Engineer: The target is ATP synthase subunit delta from the Bacteroidota/Chlorobiota group: MQEISHPVARRYARALFEEARARGQAEAIDADVAALHEAFAASRELARVFESPVIPREKKKKIIETLFAGRLQPLTIRFLELLVEKERENLLPAIVAAYRALQDEAQGIVEAHVRTAFPLDEAGARPLVEKLERLTGKKIRLQLKQDPSLIGGVVVRVGDTVYDGSVRQQLTALRERLRRRATFVNGSNESR

The starting minibinder is: GMTKEEKKAAFYAFARSLRKERPEIIQQFKDTPPGFGRLRALLAFVINALALLITLIEEEAAK

A model of the two together, with the target as the first chain:
Amino acid sequence: MQEISHPVARRYARALFEEARARGQAEAIDADVAALHEAFAASRELARVFESPVIPREKKKKIIETLFAGRLQPLTIRFLELLVEKERENLLPAIVAAYRALQDEAQGIVEAHVRTAFPLDEAGARPLVEKLERLTGKKIRLQLKQDPSLIGGVVVRVGDTVYDGSVRQQLTALRERLRRRATFVNGSNESR
Amino acid sequence: GMTKEEKKAAFYAFARSLRKERPEIIQQFKDTPPGFGRLRALLAFVINALALLITLIEEEAAK
């Protein structure tokens, strides 16, 4: 889970998102962003070529045109070329994440990031989704991740709100009380 | 800062990495059942994209 937001990435994502809607191309551009995400996730080396500082900008633009002409919308291709021209191609994962957040907001979908000590499939997570949808009044998209460092239970994050049912958090809270500190802290606590 | 020879070596190293990954993606395609048409199409695109990248990078390195 990328926890750090990137203001520059959000601006690029919003620009593409708004331009796609202004042109009446929202569905096509949304599909293109998803396709880019999937292609780079499927091939580490394809992603490395795009992000590499060794490859000259003109070469990267040629590669983009060669690979994606006829597969992505012209707006999407020009957007990728703009990222290369501004030397921001390394932000593409953050831009895609921000773009998907904009899609979710427009559709009333909220992401819930769930960490569990043990594997949890979609069927086992359904009661949690139903409870979260009741609490938020919105559709929930789950992001599941197994985290062996949890002693037991589950941690759920929805936006800025964290629900921590882990045994590890209970022990941490006790330790912090013995140190005369706040009793509950979650967020990016993995570095502790 | 890189010399012409250092840039050429870097491009050939990229080409080697691409040539190493492509068979792994081909195997993933072979392991994917026919009922997963969207995933198979994605993998086929990546397989062809990697072959094209290898060609383009090696052509640039030869200049």

Analyst: All structures and binding outcomes here are computed predictions, with no experimental backing.

Engineer: Does predicted binding get worse or better with Leu53Tyr in the binder?

Analyst: Far worse, most likely. In the binder's second helix, Leu53 rests against target Val49, Ile63 and Leu67. The mutant has no reliable bound pose, suggesting that this hydrophobic patch cannot accommodate a bulky ring with a polar tip.

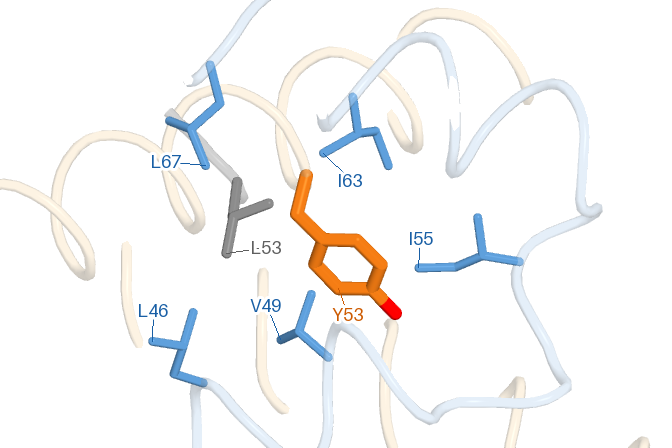
Leu53Tyr near target Val49, Ile63 and Leu67, with the old side chain gray, the new orange and target residues blue. Only one of the repeated predictions is pictured each time, with dashes for its possible hydrogen bonds; the text counts only contacts that most of the models share.

Engineer: Say we put in Leu18Ile. Gain, loss or no real change?

Analyst: A large predicted loss. Leu18, in the binder's first helix, touches target Glu45 and Val49, and no convincing complex forms with isoleucine. Branching nearer the backbone may fit poorly in this particular sequence, but the contacts don't settle it.

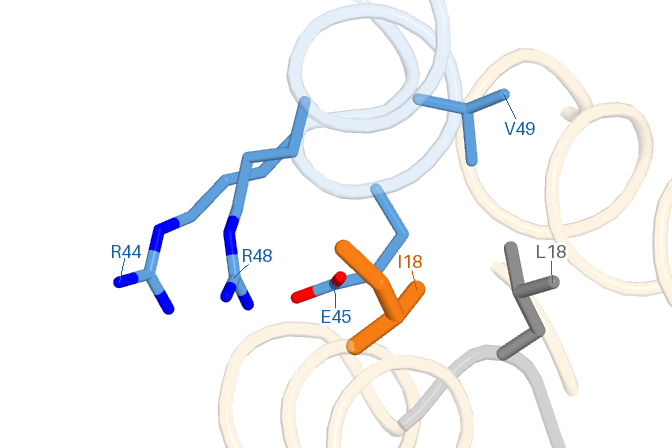
Leu18Ile beside target Glu45 and Val49.

Engineer: Label Phe14Asp/Ala49Lys/Ile57Arg as gain, loss or neutral.

Analyst: Loss, predicted to be large. Binder Phe14 lies against target Arg48, Val49 and Ser52, binder Ala49 grazes target Leu67, and binder Ile57 has no consistent partner. The mutant cannot be placed reliably. Three new charges probably disrupt nonpolar packing, though no edit can be singled out.

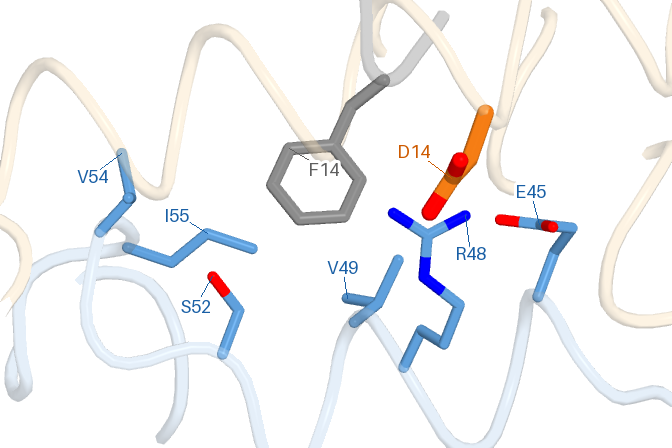
Phe14Asp with target Arg48, Val49 and Ser52.

Engineer: Is Glu21Lys expected to bind more tightly or more loosely than the baseline?

Analyst: Far more loosely, by prediction. Binder Glu21 hydrogen-bonds to target Ser43 and the backbone of Arg44 and Glu45. A carboxylate can accept hydrogen bonds from backbone amides while lysine's charged tip cannot, which may explain why the mutant finds no clear pose.

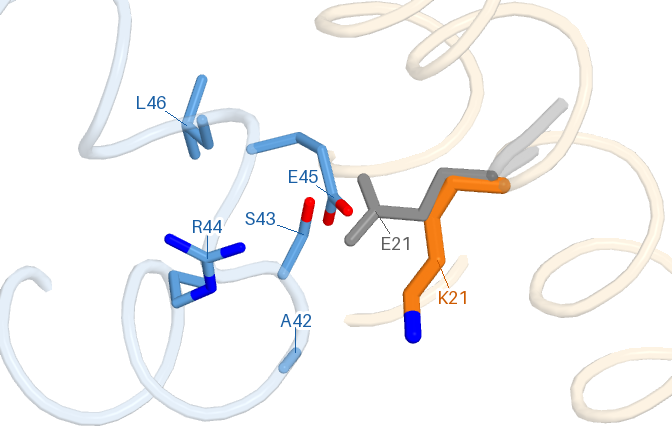
Glu21Lys beside target Ser43, Arg44 and Glu45.

Engineer: What's the verdict on Leu18His?

Analyst: Unfavorable: much weaker predicted binding. Leucine's packing against target Glu45 and Val49 gives way to an uncertain complex. A polar ring is plausibly a poor substitute for an aliphatic side chain here.

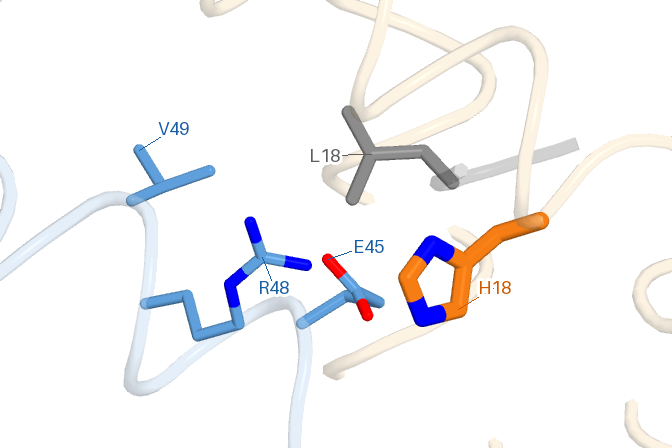
Leu18His near target Glu45, Arg48 and Val49.

Engineer: Does Ile57His damage the interface?

Analyst: Yes, predicted binding suffers badly. The mutant has no dependable pose, yet binder Ile57 makes no steady target contact in the baseline, so the contacts leave this unexplained.

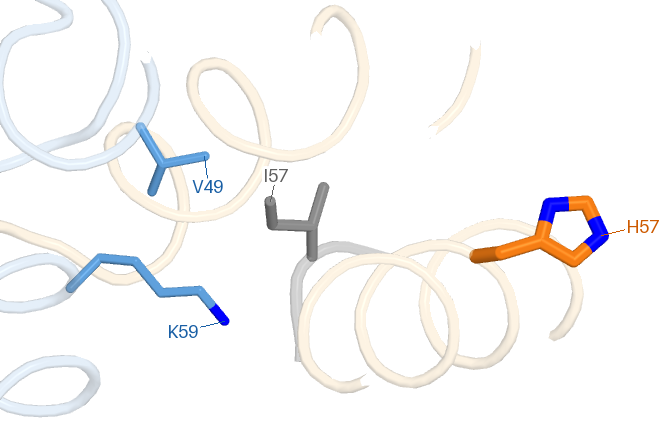
Ile57His with target Val49 and Lys59.

Engineer: Worse or better with Leu42Thr?

Analyst: Far better in the predictions, and it becomes the baseline. In the binder's second helix, Leu42 leans on target Glu38 and Ala39. Threonine keeps the Glu38 contact and adds a hydrogen bond to it, so a small polar residue may suit this charged spot. Binder Phe45 and Val46 now reach target Ala39, while the first helix gives up some packing.

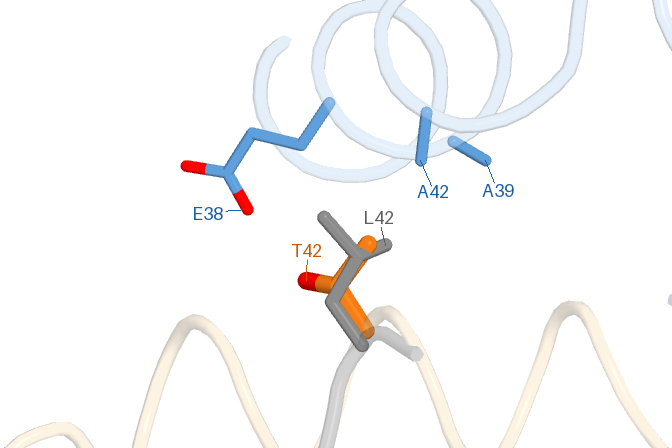
Leu42Thr beside target Glu38, Ala39 and Ala42.

Engineer: Say we add Phe11Gln. Gain, loss or no real change?

Analyst: A predicted gain, carried forward into the baseline. Binder Phe11 covers Val54 and Ile55 in a target loop. Glutamine lets go of Ile55 but still touches Val54 and hydrogen-bonds to its backbone, possibly satisfying a polar group that the loop leaves exposed.

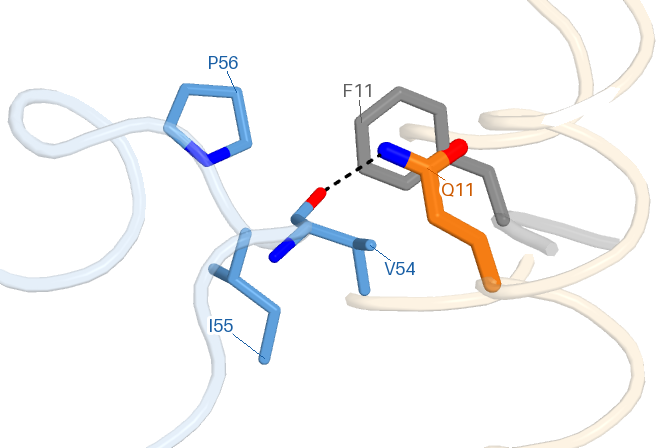
Phe11Gln near target Val54, Ile55 and Pro56.

Engineer: Is Ala10Met/Gln11Ile/Phe45Gln a gain, a loss or neutral?

Analyst: A large computed loss. Binder Ala10 and Gln11 meet target Val54, and binder Phe45 sits against target Ala39, Phe68 and Arg71. No trustworthy pose remains. Removing that aromatic packing is a plausible cause, but the other edits may contribute.

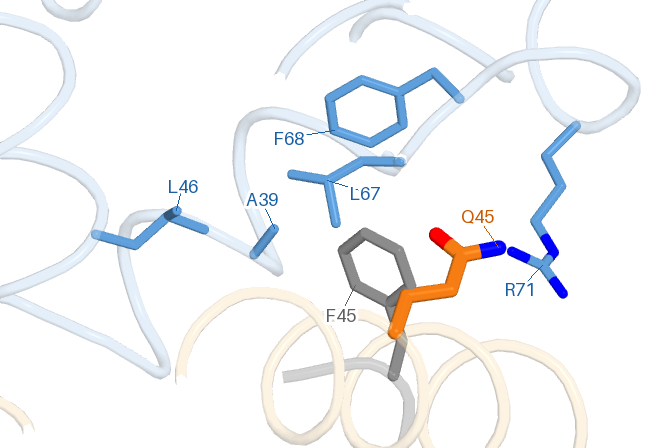
Phe45Gln with target Ala39, Phe68 and Arg71.

Engineer: Is Gln11Leu/Arg38Lys/Leu53Ile modelled as tighter or looser?

Analyst: Neither; it is predicted to bind about as well, so the baseline stays. Binder Leu11 trades the backbone hydrogen bond for contact with target Ile55, binder Lys38 keeps the salt bridge to target Glu38, and binder Ile53 touches target Val49, Ile63 and Leu67. That hydrogen bond seems dispensable, although the edits could offset one another.

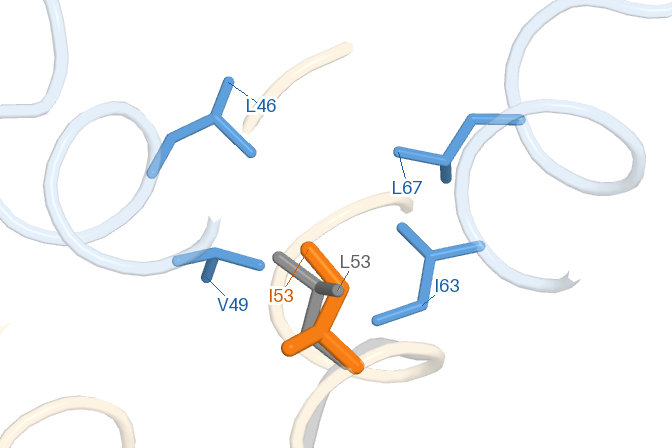
Leu53Ile among target Leu46, Val49, Ile63 and Leu67.

Engineer: What's the verdict on Ala10Lys?

Analyst: Indifferent: no real predicted change, and alanine stays. Both residues touch target Val54, and lysine's charge can presumably point toward solvent.

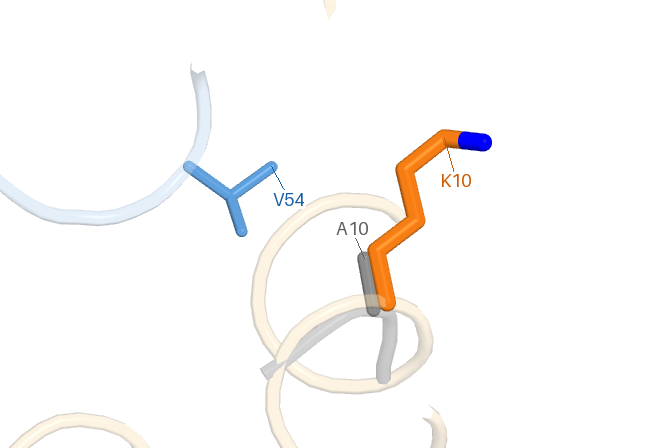
Ala10Lys beside target Val54.

Engineer: Does Arg38Glu/Leu50Tyr/Leu56Asp harm the interface?

Analyst: Yes, binding is expected to suffer greatly. Binder Arg38 pairs with target Glu38, which a glutamate would probably repel. Binder Leu50 brushes target Ser43 and Leu46, and binder Leu56 skims target Lys59 and Ile63, so added bulk or charge there could also explain the lack of a clear pose.

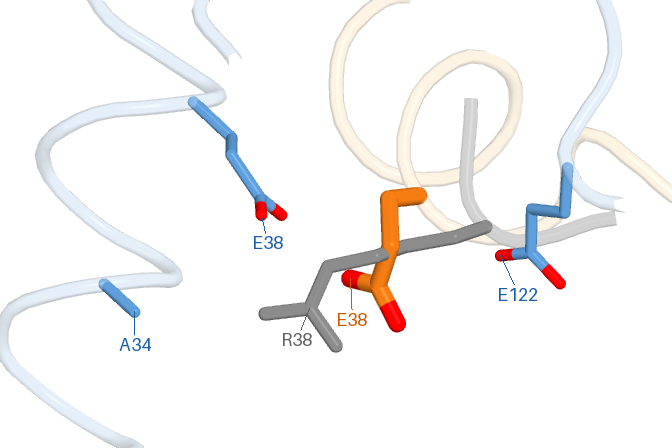
Arg38Glu with target Ala34 and Glu38.

Engineer: Worse or better with Met2Val/Glu21Asp/Ala49Trp?

Analyst: Far worse, as modelled, with no reliable complex. Aspartate may be too short for the hydrogen bonds around target Ser43, and tryptophan may crowd target Leu67. Binder Met2 touches target Val54, so its replacement could matter too.

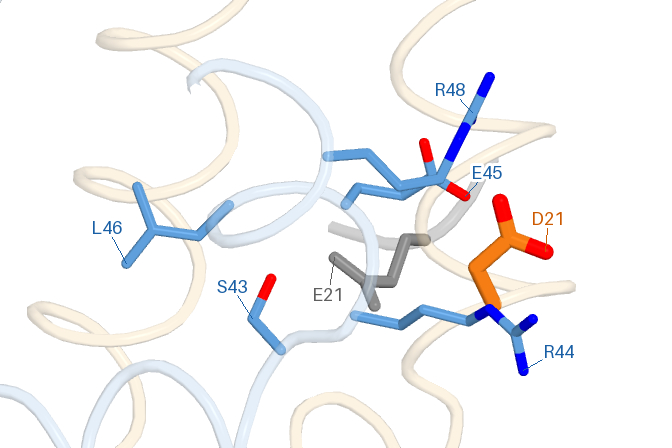
Glu21Asp near target Ser43, Arg44 and Glu45.

Engineer: Say we introduce Leu18Ile/Gly37Thr/Leu52Thr. Gain, loss or no real change?

Analyst: A predicted gain, and all three join the baseline. Binder Ile18 still touches target Glu45, binder Thr37 has no steady partner, and binder Thr52 keeps target Leu67 but releases Thr66. Binder Leu56 picks up target Lys59 and Thr66, and binder Leu53 reaches target Leu46, while binder Glu60 loses its salt bridge to target Lys59. No single edit earns the credit. Leu18Ile alone fares badly in the starting design, so its effect apparently depends on the surrounding sequence.

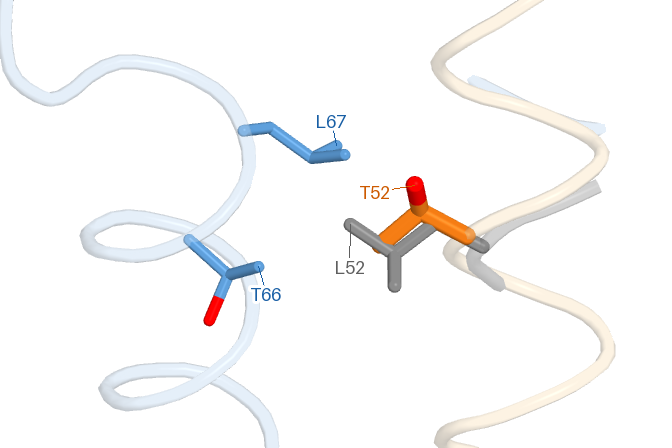
Leu52Thr beside target Thr66 and Leu67.

Engineer: Label Phe14Leu as gain, loss or neutral.

Analyst: Neutral by prediction, so phenylalanine stays. Leucine keeps target Val49 and Ile55 while dropping Arg48 and Ser52, suggesting that the hydrophobic contacts matter most.

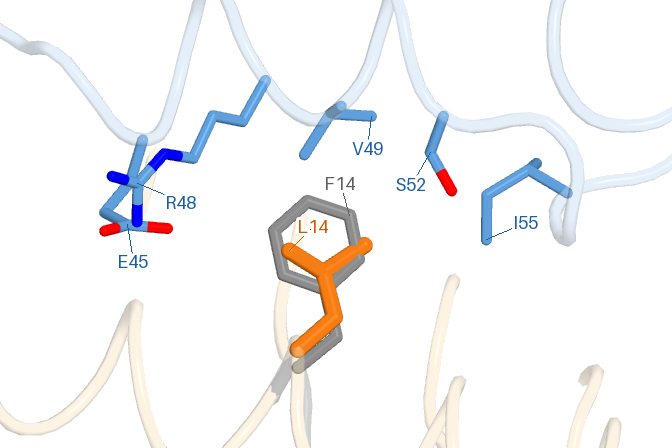
Phe14Leu with target Arg48, Val49, Ser52 and Ile55.

Engineer: Which design ranks best overall?

Analyst: Phe11Gln/Leu18Ile/Gly37Thr/Leu42Thr/Leu52Thr, which has a confident predicted interface and ranks far above the start: GMTKEEKKAAQYAFARSIRKERPEIIQQFKDTPPGFTRLRATLAFVINALATLITLIEEEAAK

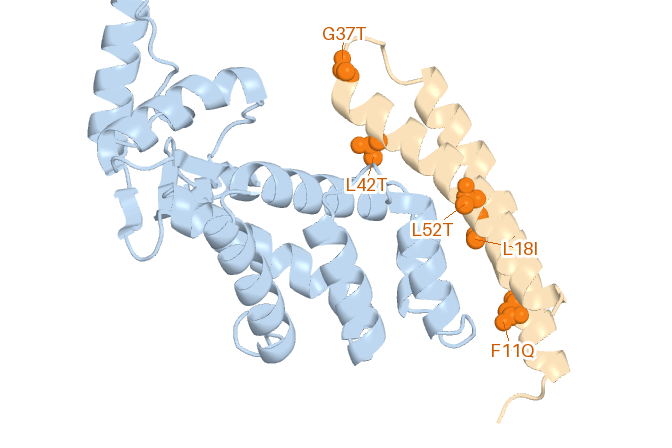
The final complex, with the target pale blue, the binder pale orange and side chains that differ from the start as orange spheres.

Engineer: What does this target want from a binder?

Analyst: The predictions favor a hydrophobic center with polar edges. On the binder's second helix, that means leucine or perhaps isoleucine at 53, against target Val49, Ile63 and Leu67, and probably phenylalanine at 45 and a small residue at 49. Facing target Glu38, they favor binder Thr42, the clearest single improvement, although its hydrogen bond is absent from the final model, and probably a positive charge at binder position 38.

On the binder's first helix, they favor Glu21 for target Ser43 and the neighboring backbone, phenylalanine or leucine at 14, and glutamine over phenylalanine at 11. They disfavor binder Tyr53, Lys21, His18 and His57. Charges at binder positions 14, 49 and 56 also look risky, though that evidence comes only from combined edits.